# Antibody variants against a Phyllobacteriaceae metallo-endopeptidase domain protein

The target is a lysine-specific metallo-endopeptidase domain-containing protein from Phyllobacteriaceae.

Target sequence: MANTAIAGKNDAEWNPPVRFDHSYAGKLTVIYLPQKQVVTACAKLFSKYGVSATSSLVQRGCAAITGRTSCTVIVIDKTYALATPKAVLRHETGHCNGWAADHPN

Starting antibody Fv: VH: EVQLVQSGAEVKKPGSSVKVSCKASGGTLNSLRVSWVRQAPGQGLEWMGGIIPFIGVANYAQKFQGRVTITADESTSTAYMELSSLRSEDTAVYYCAREDDITGSFDIWGQGTLVTVSS VL: NFMLTQPHSVSESPGKTVTISCTRSSGSINIYTLYWYQQRPGSAPTTVIYRGSMRPSGVPDRFSGSIDSSSNSASLTISGLKTEDEADYYCQSVDFLTNIQVFGGGTKLTVL

The predicted pose of the binder on its target:
């Protein structure tokens, strides 16, 4: 099966603002999961670290600060709803770098 | 304050399996990751795999994929490592270790469990 | 997947300085996930450096860590060597994409 051509089509729209769009200065833990497991795993992550998880929309991934210099990112393992795993990882790394959950510019 | 207490030494025959436990004492198994690291006699440290207990997701070093299963039971604050199809080269001390939330290093180690595989 | 390569052994006299290297085979070395452990015979390892250069509480300031991007390596430096520093030393890092943890082969430090 050829790779579906939606990979990267809208990836730039997922990218965080430049001030957050850089490598994480700490230990980054990345968990790749099938999409149907992502929502449940994100709920568990947010519950443990005290983040108010209001979004059933964490259908592609999530991030939580798990320590002073530690961040955990959950990412879909295959392209889902126009988002590639690479785009989700970059997006969620932005949250590790301080980008607020409501995605301010 | 938190200590990791492992199950006792074991002597096993080739082809069998071993399951080593690692129980948090003085707290819960609430760290981000618990890892299993082994050390054969006179050799270095070798990471086998780890688990994120509250999610239940484990990952393994390629060398052990298919032979190792790592699980955790949050209700008993215990992690487990099971290694199957044992060979003499699996003779080693097996450690569990907890990742520190602040430093990210393995800051709390169990006392080690000697597993001897001999015919 | 990458390897961390350390010298098998180093030796030096009390009061002197020793440096133990740790070279990453592929991918760029990352100071934020570079750790050093000390292990004495019969004991579990203990952390002496985290995030490439930081010391945990209780580790003397004569232990220091650094990164050299050009050689893709890290160094553990122990100054004012004491006989109690005689131990095995391991560097360790992680592959961000897979969460595979990698230890270096270890370096036996002898203090003569």
């Amino acid at each position: 099966m050829a790779n579906t051509a939606i990979a990267g089509k809208n990836d730039a729209e997922w990218n965080p603002p430049v001030r957050f769009d850089h490598s994480y200065a700490g230990k980054l833990t990345v968990i790749y999961l099938p999409q149907k497991q992502v929502v449940t795993a994100c709920a568990k992550l947010f519950s443990k670290y005290g983040v108010s998880a209001t979004s059933s929309l964490v259908q592609r991934g999530c991030a939580a600060i798990t320590g002073r210099t530690s961040c955990t990112v959950i990412v879909i393992d295959k392209t889902y709803a126009l988002a590639t795993p690479k785009a989700v990882l970059r997006h969620e790394t932005g949250h590790c770098n301080g980008w607020a959950a409501d995605h301010p510019n | 304050e938190v200590q990791l207490v492992q199950s006792g030494a074991e002597v096993k025959k080739p082809g069998s399996s071993v399951k080593v436990s690692c129980k948090a004492s003085g707290g819960t198994l609430n760290s981000l990751r618990v890892s299993w690291v082994r050390q054969a006699p006179g050799q270095g440290l070798e990471w086998m795999g780890g688990i994120i207990p509250f999610i239940g997701v484990a990952n393994y070093a390629q060398k052990f994929q298919g032979r190792v299963t790592i699980t955790a039971d949050e209700s008993t604050s215990t992690a487990y490592m099971e290694l199957s199809s044992l060979r003499s080269e699996d003779t080693a001390v097996y450690y569990c270790a907890r990742e520190d939330d602040i430093t990210g290093s393995f800051d709390i180690w169990g006392q080690g469990t000697l597993v001897t595989v001999s015919s | 997947n990458f390897m961390l390569t350390q010298p098998h052994s180093v030796s030096e006299s009390p009061g002197k300085t020793v440096t133990i290297s740790c070279t990453r085979s592929s991918g760029s070395i990352n100071i934020y996930t570079l750790y050093w452990y000390q292990q004495r015979p019969g004991s579990a390892p203990t952390t002496v450096i985290y995030r490439g250069s930081m010391r945990p509480s209780g580790v003397p300031d004569r232990f220091s860590g650094s990164i050299d991007s050009s050689s893709n390596s890290a160094s553990l430096t122990i100054s004012g060597l004491k006989t109690e520093d005689e131990a095995d030393y391991y560097c360790q890092s992680v592959d961000f994409l897979t969460n595979i943890q990698v230890f270096g082969g270890g370096t036996k430090l002898t203090v003569l």

Every structure here is predicted, and every effect comes from comparing those predictions rather than from measurement.

## The target's strand and helix

The first variant makes L:N99R in the starting design (H: and L: mark the antibody's heavy and light chains, each numbered sequentially, and target residues have no prefix). The original L:Asn99, in CDR-L3, hydrogen bonds to the backbone of Val30 in a target strand.

The variant ranks lower, so the starting design remains the template, the best design so far on which each variant is built. With arginine, the complex has no reliable predicted arrangement from which to read new contacts. A short amide probably suits this backbone site better than a long, charged side chain.

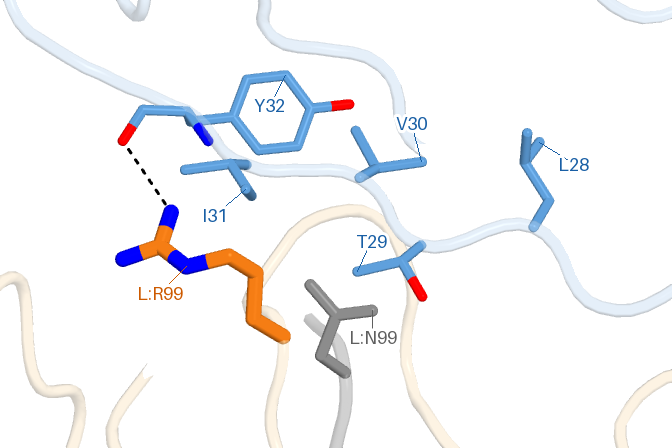
L:N99R beside target residues Leu28 to Tyr32, with the old side chain in gray, the new one in orange and the target's residues in blue. Only one of the repeated predictions is pictured each time, with dashes for its possible hydrogen bonds; a bond that most other predictions lack is treated as absent in the text.

H:F54Y adds a hydroxyl to a CDR-H2 ring that lies against Lys44, Leu45, Lys48 and Tyr49 on a target helix. Computed binding goes down, and the phenylalanine stays. The antibody's placement becomes uncertain, so any explanation is tentative. Leucine and the hydrocarbon stems of lysines can form a greasy surface, where a hydroxyl may lack room or a hydrogen-bonding partner.

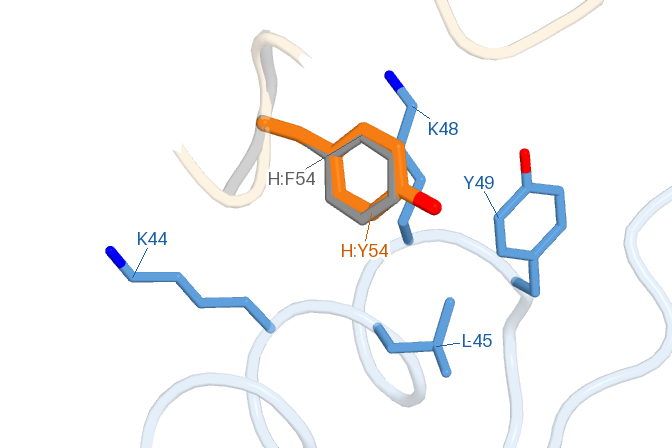
H:F54Y with the target's Lys44, Leu45, Lys48 and Tyr49.

In CDR-H3, H:E99Y replaces a glutamate that forms a salt bridge with the target's Lys27. The mutation is predicted to weaken binding and is dropped. Again there is no dependable structure to inspect, but tyrosine cannot supply the negative charge that pairs with the lysine, and its bulk may add to the cost.

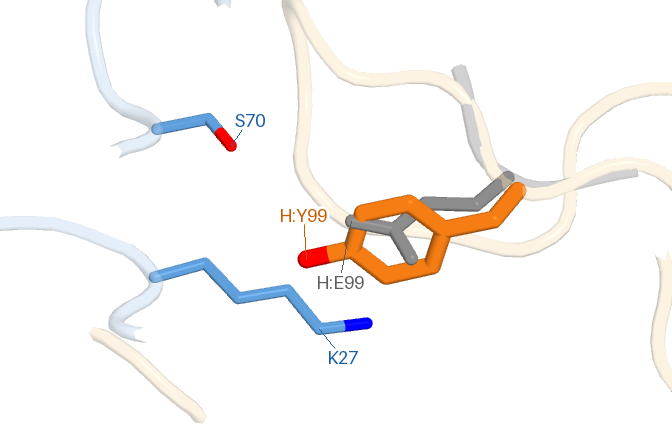
H:E99Y laid onto the template's pose, near the target's Lys27 and Ser70.

## The target's loops at Arg68 and Ala25

H:I102D puts a small acid further along CDR-H3. The template's isoleucine engages the target through its backbone, with a hydrogen bond to Thr69.

Computed binding goes up sharply, and this variant becomes the template. H:Asp102 keeps the bond to Thr69 and now rests against Arg68, forming a salt bridge with its side chain and a hydrogen bond with its backbone. Next door, the backbone of H:Asp101 gains a hydrogen bond to Ser70, while that of H:Gly104 loses its bond to Lys27. The likely advantage is a short, polar side chain that can hydrogen bond to this loop, which isoleucine's cannot.

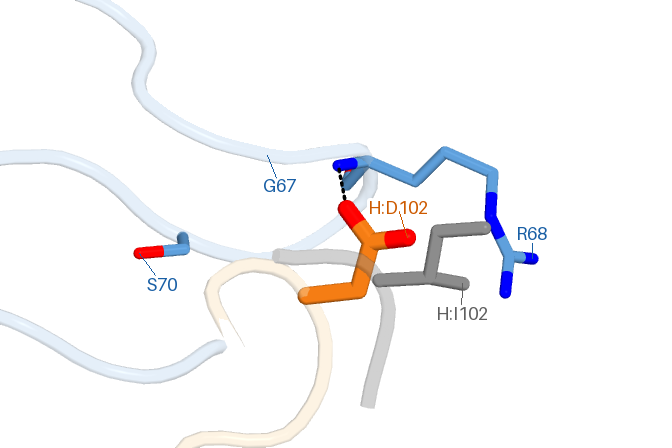
H:I102D with the target's Gly67, Arg68 and Ser70.

L:Y32L swaps an aromatic ring for a branched aliphatic side chain in CDR-L1, where the tyrosine lies on the target's Ala25 and Gly26. This variant ranks lower and is set aside. Leucine touches the same residues, and L:Asn99 gains contact with Thr29, but H:Leu32 loses its own contact with Thr29 and the bond from H:Asp101 to Ser70 disappears. Alanine and glycine leave the loop's backbone exposed, and a flat ring may cover it better than leucine does.

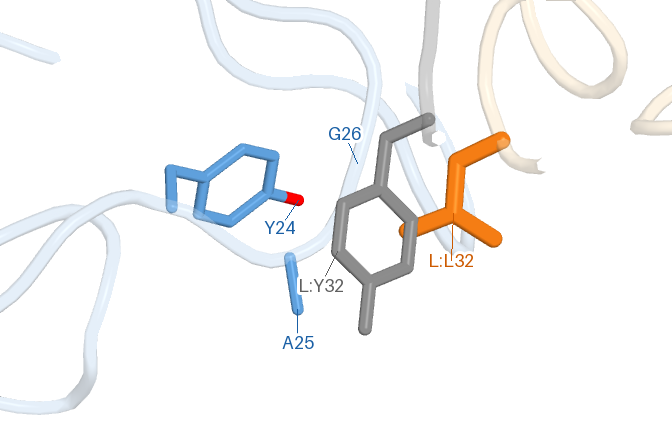
L:Y32L beside the target's Tyr24, Ala25 and Gly26.

H:D102Y puts a large aromatic residue in place of the aspartate that engages Arg68 and Thr69. It is predicted to weaken binding, so the aspartate stays. Tyrosine still leans on Arg68 and keeps the backbone bond to Thr69, but it forms neither the salt bridge nor the hydrogen bond to the Arg68 backbone. H:Asp101 lets go of Ser70, while H:Glu99 and H:Gly104 add contacts with Lys27. Simply lying against the arginine seems a poor substitute for a close polar fit.

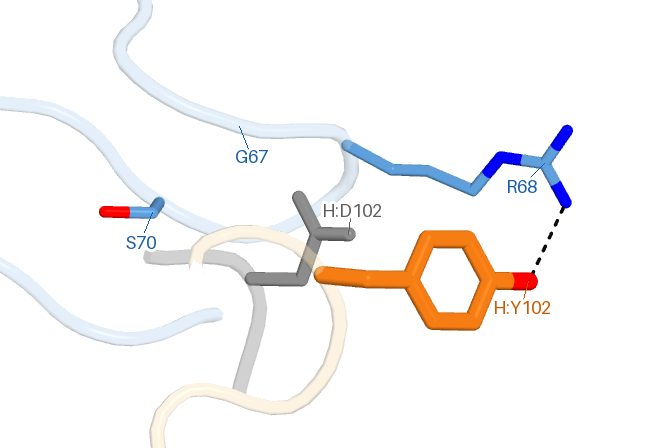
H:D102Y with the target's Gly67, Arg68 and Ser70.

## Along the target's strand, from Leu28 to Ile31

L:F96S trades a CDR-L3 phenylalanine, which sits against the target's Leu28, for a small polar residue. The variant ranks higher and takes over as the template.

Serine stays in contact with Leu28 and adds a hydrogen bond to its backbone. In the heavy chain, H:Asp101 gains a hydrogen bond to Tyr49 and H:Gly104 recovers its backbone bond to Lys27. Although phenylalanine looks like a natural partner for leucine, a smaller residue may let the antibody settle closer to the strand's backbone.

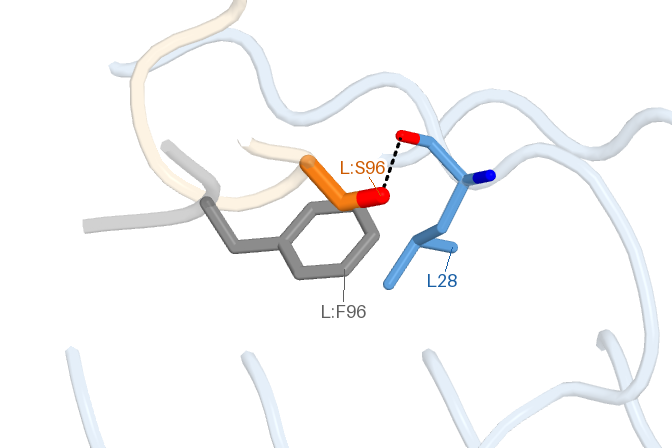
L:F96S next to the target's Leu28.

H:I52F enlarges a hydrophobic CDR-H2 residue that touches the target's Ile31. Computed binding goes up, and the mutation is carried forward. The ring spans both Thr29 and Ile31, whose side chains should point from the same face of the strand.

The surroundings adjust as well. H:Ile55 now meets Ile31 and Lys44, and H:Asp102 meets Gly67, whereas H:Phe54 leaves Tyr49, H:Val57 leaves Ile31 and H:Gly104 gives up its bond to Lys27. Broader coverage of the strand plausibly outweighs those losses.

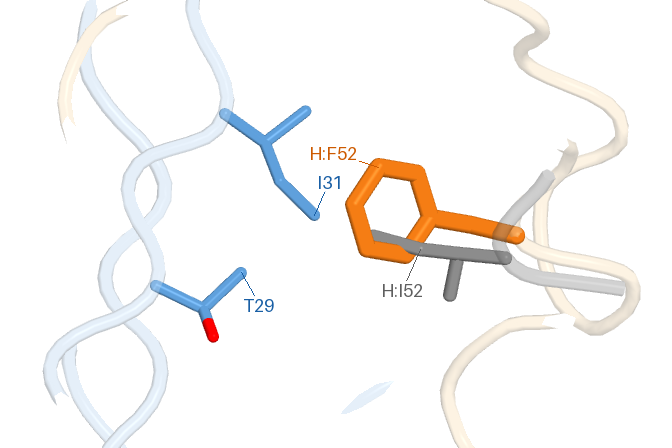
H:I52F with the target's Thr29 and Ile31.

## The rim at CDR-H1 and CDR-L1

H:S31N alters a CDR-H1 serine that only grazes the target's Lys48 and Tyr49. The variant ranks about level with the template, which is retained. Asparagine is just as loosely engaged with the helix, which may explain the lack of effect. Contacts from H:Val57 to Leu33 and from H:Asp102 to Gly67 drop away at no evident cost.

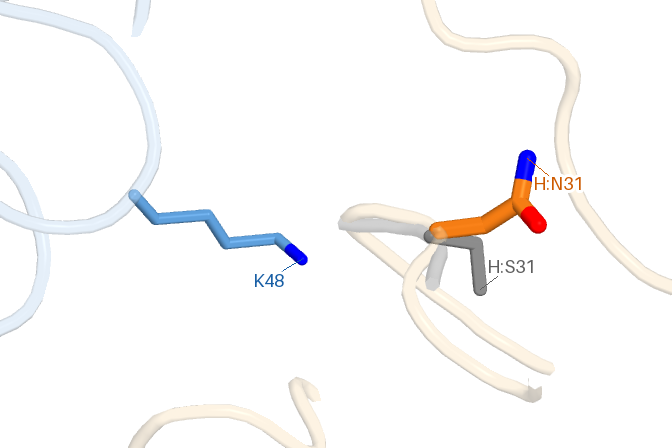
H:S31N near the target's Lys48.

In CDR-L1, L:S28R replaces a serine that has no consistent contact with the target. Computed binding is essentially unchanged, and the serine stays. Despite its length, arginine finds no lasting partner either, presumably because the position lies too far from the target.

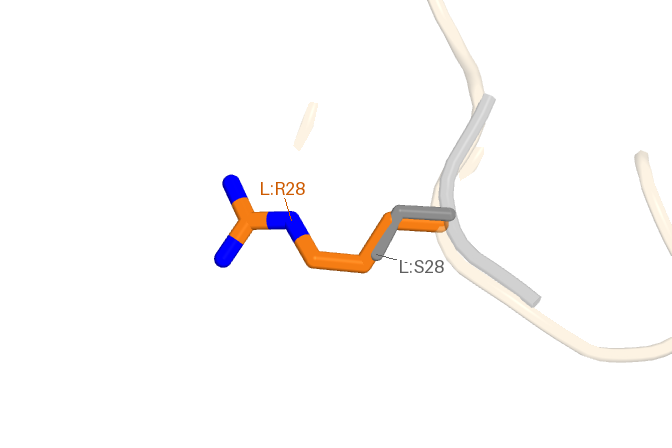
L:S28R, with no target residue close enough to be drawn.

## Back to the target's Arg68 loop and helix

H:D102N removes a charge while keeping nearly the same shape. In the current template, the aspartate touches Gly67 and Arg68, with both a salt bridge to the arginine and a hydrogen bond to its backbone.

The variant ranks about the same, and the template keeps its aspartate. Asparagine preserves the contact with Arg68 and the bond to its backbone. The salt bridge and the Gly67 contact go, as do the links from H:Val57 to Leu33 and from H:Asp101 to Ser70. Set beside isoleucine and tyrosine, this suggests that compact size and hydrogen bonding matter more here than charge.

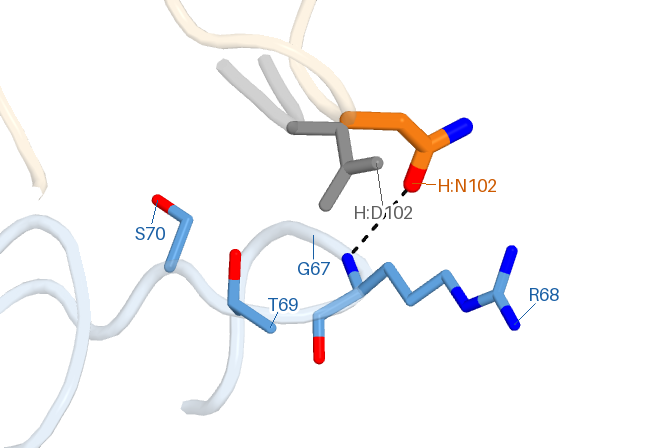
H:D102N with the target's Gly67, Arg68, Thr69 and Ser70.

H:F54E places an acid where the phenylalanine lies across the target's Lys44, Leu45 and Lys48. The mutation is predicted to weaken binding greatly and is not kept.

Glutamate touches both lysines but makes no salt bridge with either, and it loses Leu45. H:Asp101 also parts from Tyr49, and H:Asp102 from Gly67. Together with the tyrosine result, this points to a patch that prefers a nonpolar ring despite the positive charges around it.

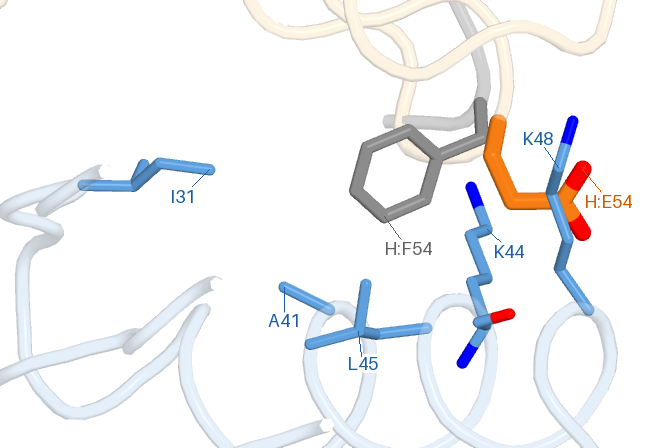
H:F54E among the target's Ile31, Ala41, Lys44, Leu45 and Lys48.

The next variant combines L:R51T and L:Q101D. In CDR-L2, L:Arg51 rests on the target's Thr69 and hydrogen bonds to it, while L:Gln101 in CDR-L3 has no regular contact with the target. The pair ranks higher, and both mutations enter the template.

Neither new residue makes a lasting contact with the target, and the contacts from H:Val57 to Leu33 and from H:Asp102 to Gly67 are lost, so the contacts do not explain the gain. Both mutations make the antibody's net charge more negative, which might suit a site rich in lysine and arginine, but neither can be credited alone.

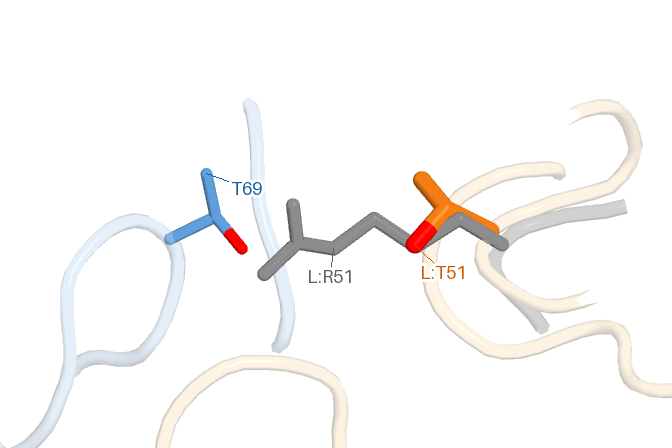
L:R51T near the target's Thr69.

## Around the target's Tyr49 and Ala25

H:D101E lengthens a CDR-H3 acid by one methylene group. The aspartate sits against Tyr49 and hydrogen bonds to it, while its backbone bonds to Ser70. Computed binding holds roughly steady, and the template stands. Glutamate only brushes Tyr49, Thr66, Gly67 and Ser70, and H:Leu32 loses a backbone hydrogen bond to Tyr49. The contacts leave it unclear why this loosening has so little effect.

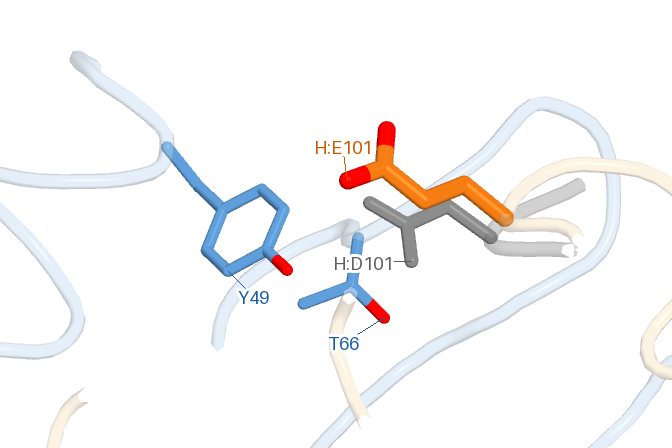
H:D101E with the target's Tyr49 and Thr66.

L:Y32L now comes up on the updated template, where the tyrosine still covers Ala25 and Gly26. Computed binding goes down, and the tyrosine is retained. Leucine keeps those contacts and L:Ser96 picks up a hydrogen bond to the Leu28 backbone, but H:Asp101 again loses its bond to Ser70. The same result on different templates supports the idea that the ring fits this loop better.

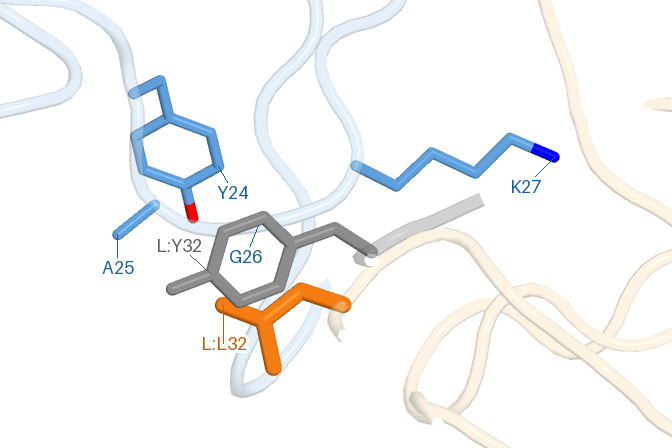
L:Y32L with the target's Tyr24, Ala25, Gly26 and Lys27.

H:S31Q brings a longer amide to the CDR-H1 position where serine skims Lys48 and Tyr49. It is predicted to leave binding much as it is, and the serine remains. Glutamine makes the same glancing contact, so extra reach appears to offer little here.

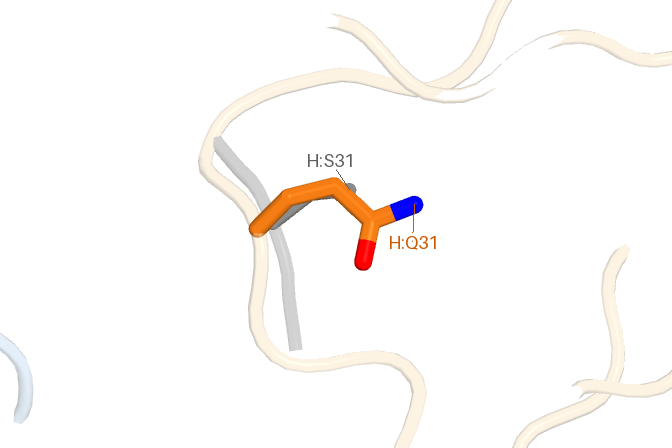
H:S31Q, with no target residue near enough to be shown.

## The whole interface

The best design overall carries H:I52F, H:I102D, L:R51T, L:F96S and L:Q101D. It ranks far higher than the starting design, and its interface is predicted with confidence.

Final antibody Fv: VH: EVQLVQSGAEVKKPGSSVKVSCKASGGTLNSLRVSWVRQAPGQGLEWMGGIFPFIGVANYAQKFQGRVTITADESTSTAYMELSSLRSEDTAVYYCAREDDDTGSFDIWGQGTLVTVSS VL: NFMLTQPHSVSESPGKTVTISCTRSSGSINIYTLYWYQQRPGSAPTTVIYTGSMRPSGVPDRFSGSIDSSSNSASLTISGLKTEDEADYYCQSVDSLTNIDVFGGGTKLTVL

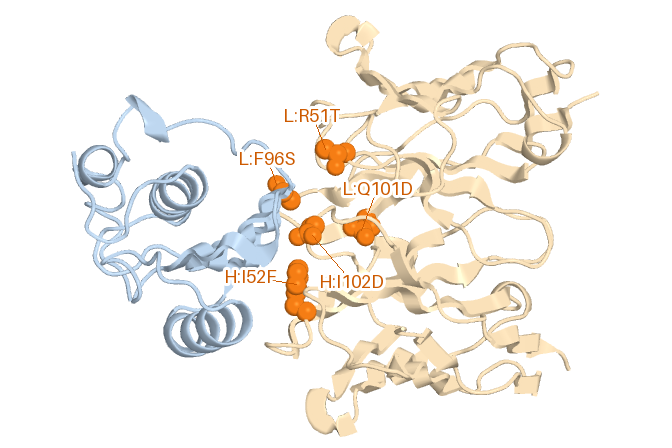
The final complex, with the target in pale blue, the antibody in pale orange and the side chains that differ from the start as orange spheres.

On the target's helix and the neighboring face of its strand, the predictions favor nonpolar rings: H:Phe54 against Lys44, Leu45 and Lys48, and H:Phe52 across Thr29 and Ile31. H:Ile55 bridges these surfaces, H:Asn30 and the framework's H:Glu74 make polar contacts with Lys48, and H:Leu32 holds Tyr49, though no variant tests those positions.

Where the antibody hydrogen bonds to the target's backbone, the predictions favor short polar residues: aspartate or asparagine at H:102 for Arg68, and asparagine at L:99 for Val30. They also prefer serine to phenylalanine at L:96, which in the final design touches Leu28 and pairs backbone to backbone with Val30. H:Glu99 is favored opposite Lys27, as is L:Tyr32 over Ala25 and Gly26. L:Thr51 and L:Asp101 are supported only as a pair, while H:31, L:28 and H:101 tolerate the substitutions tried without gaining from them.

The changes to avoid, as far as the predictions go, are a hydroxyl or an acid at H:54, tyrosine at H:99, isoleucine or tyrosine at H:102, arginine at L:99 and leucine at L:32. A lysine or arginine on this target does not always call for an acid: the higher-ranking designs match the part they actually meet, whether that is the charged tip, the hydrocarbon stem or the backbone.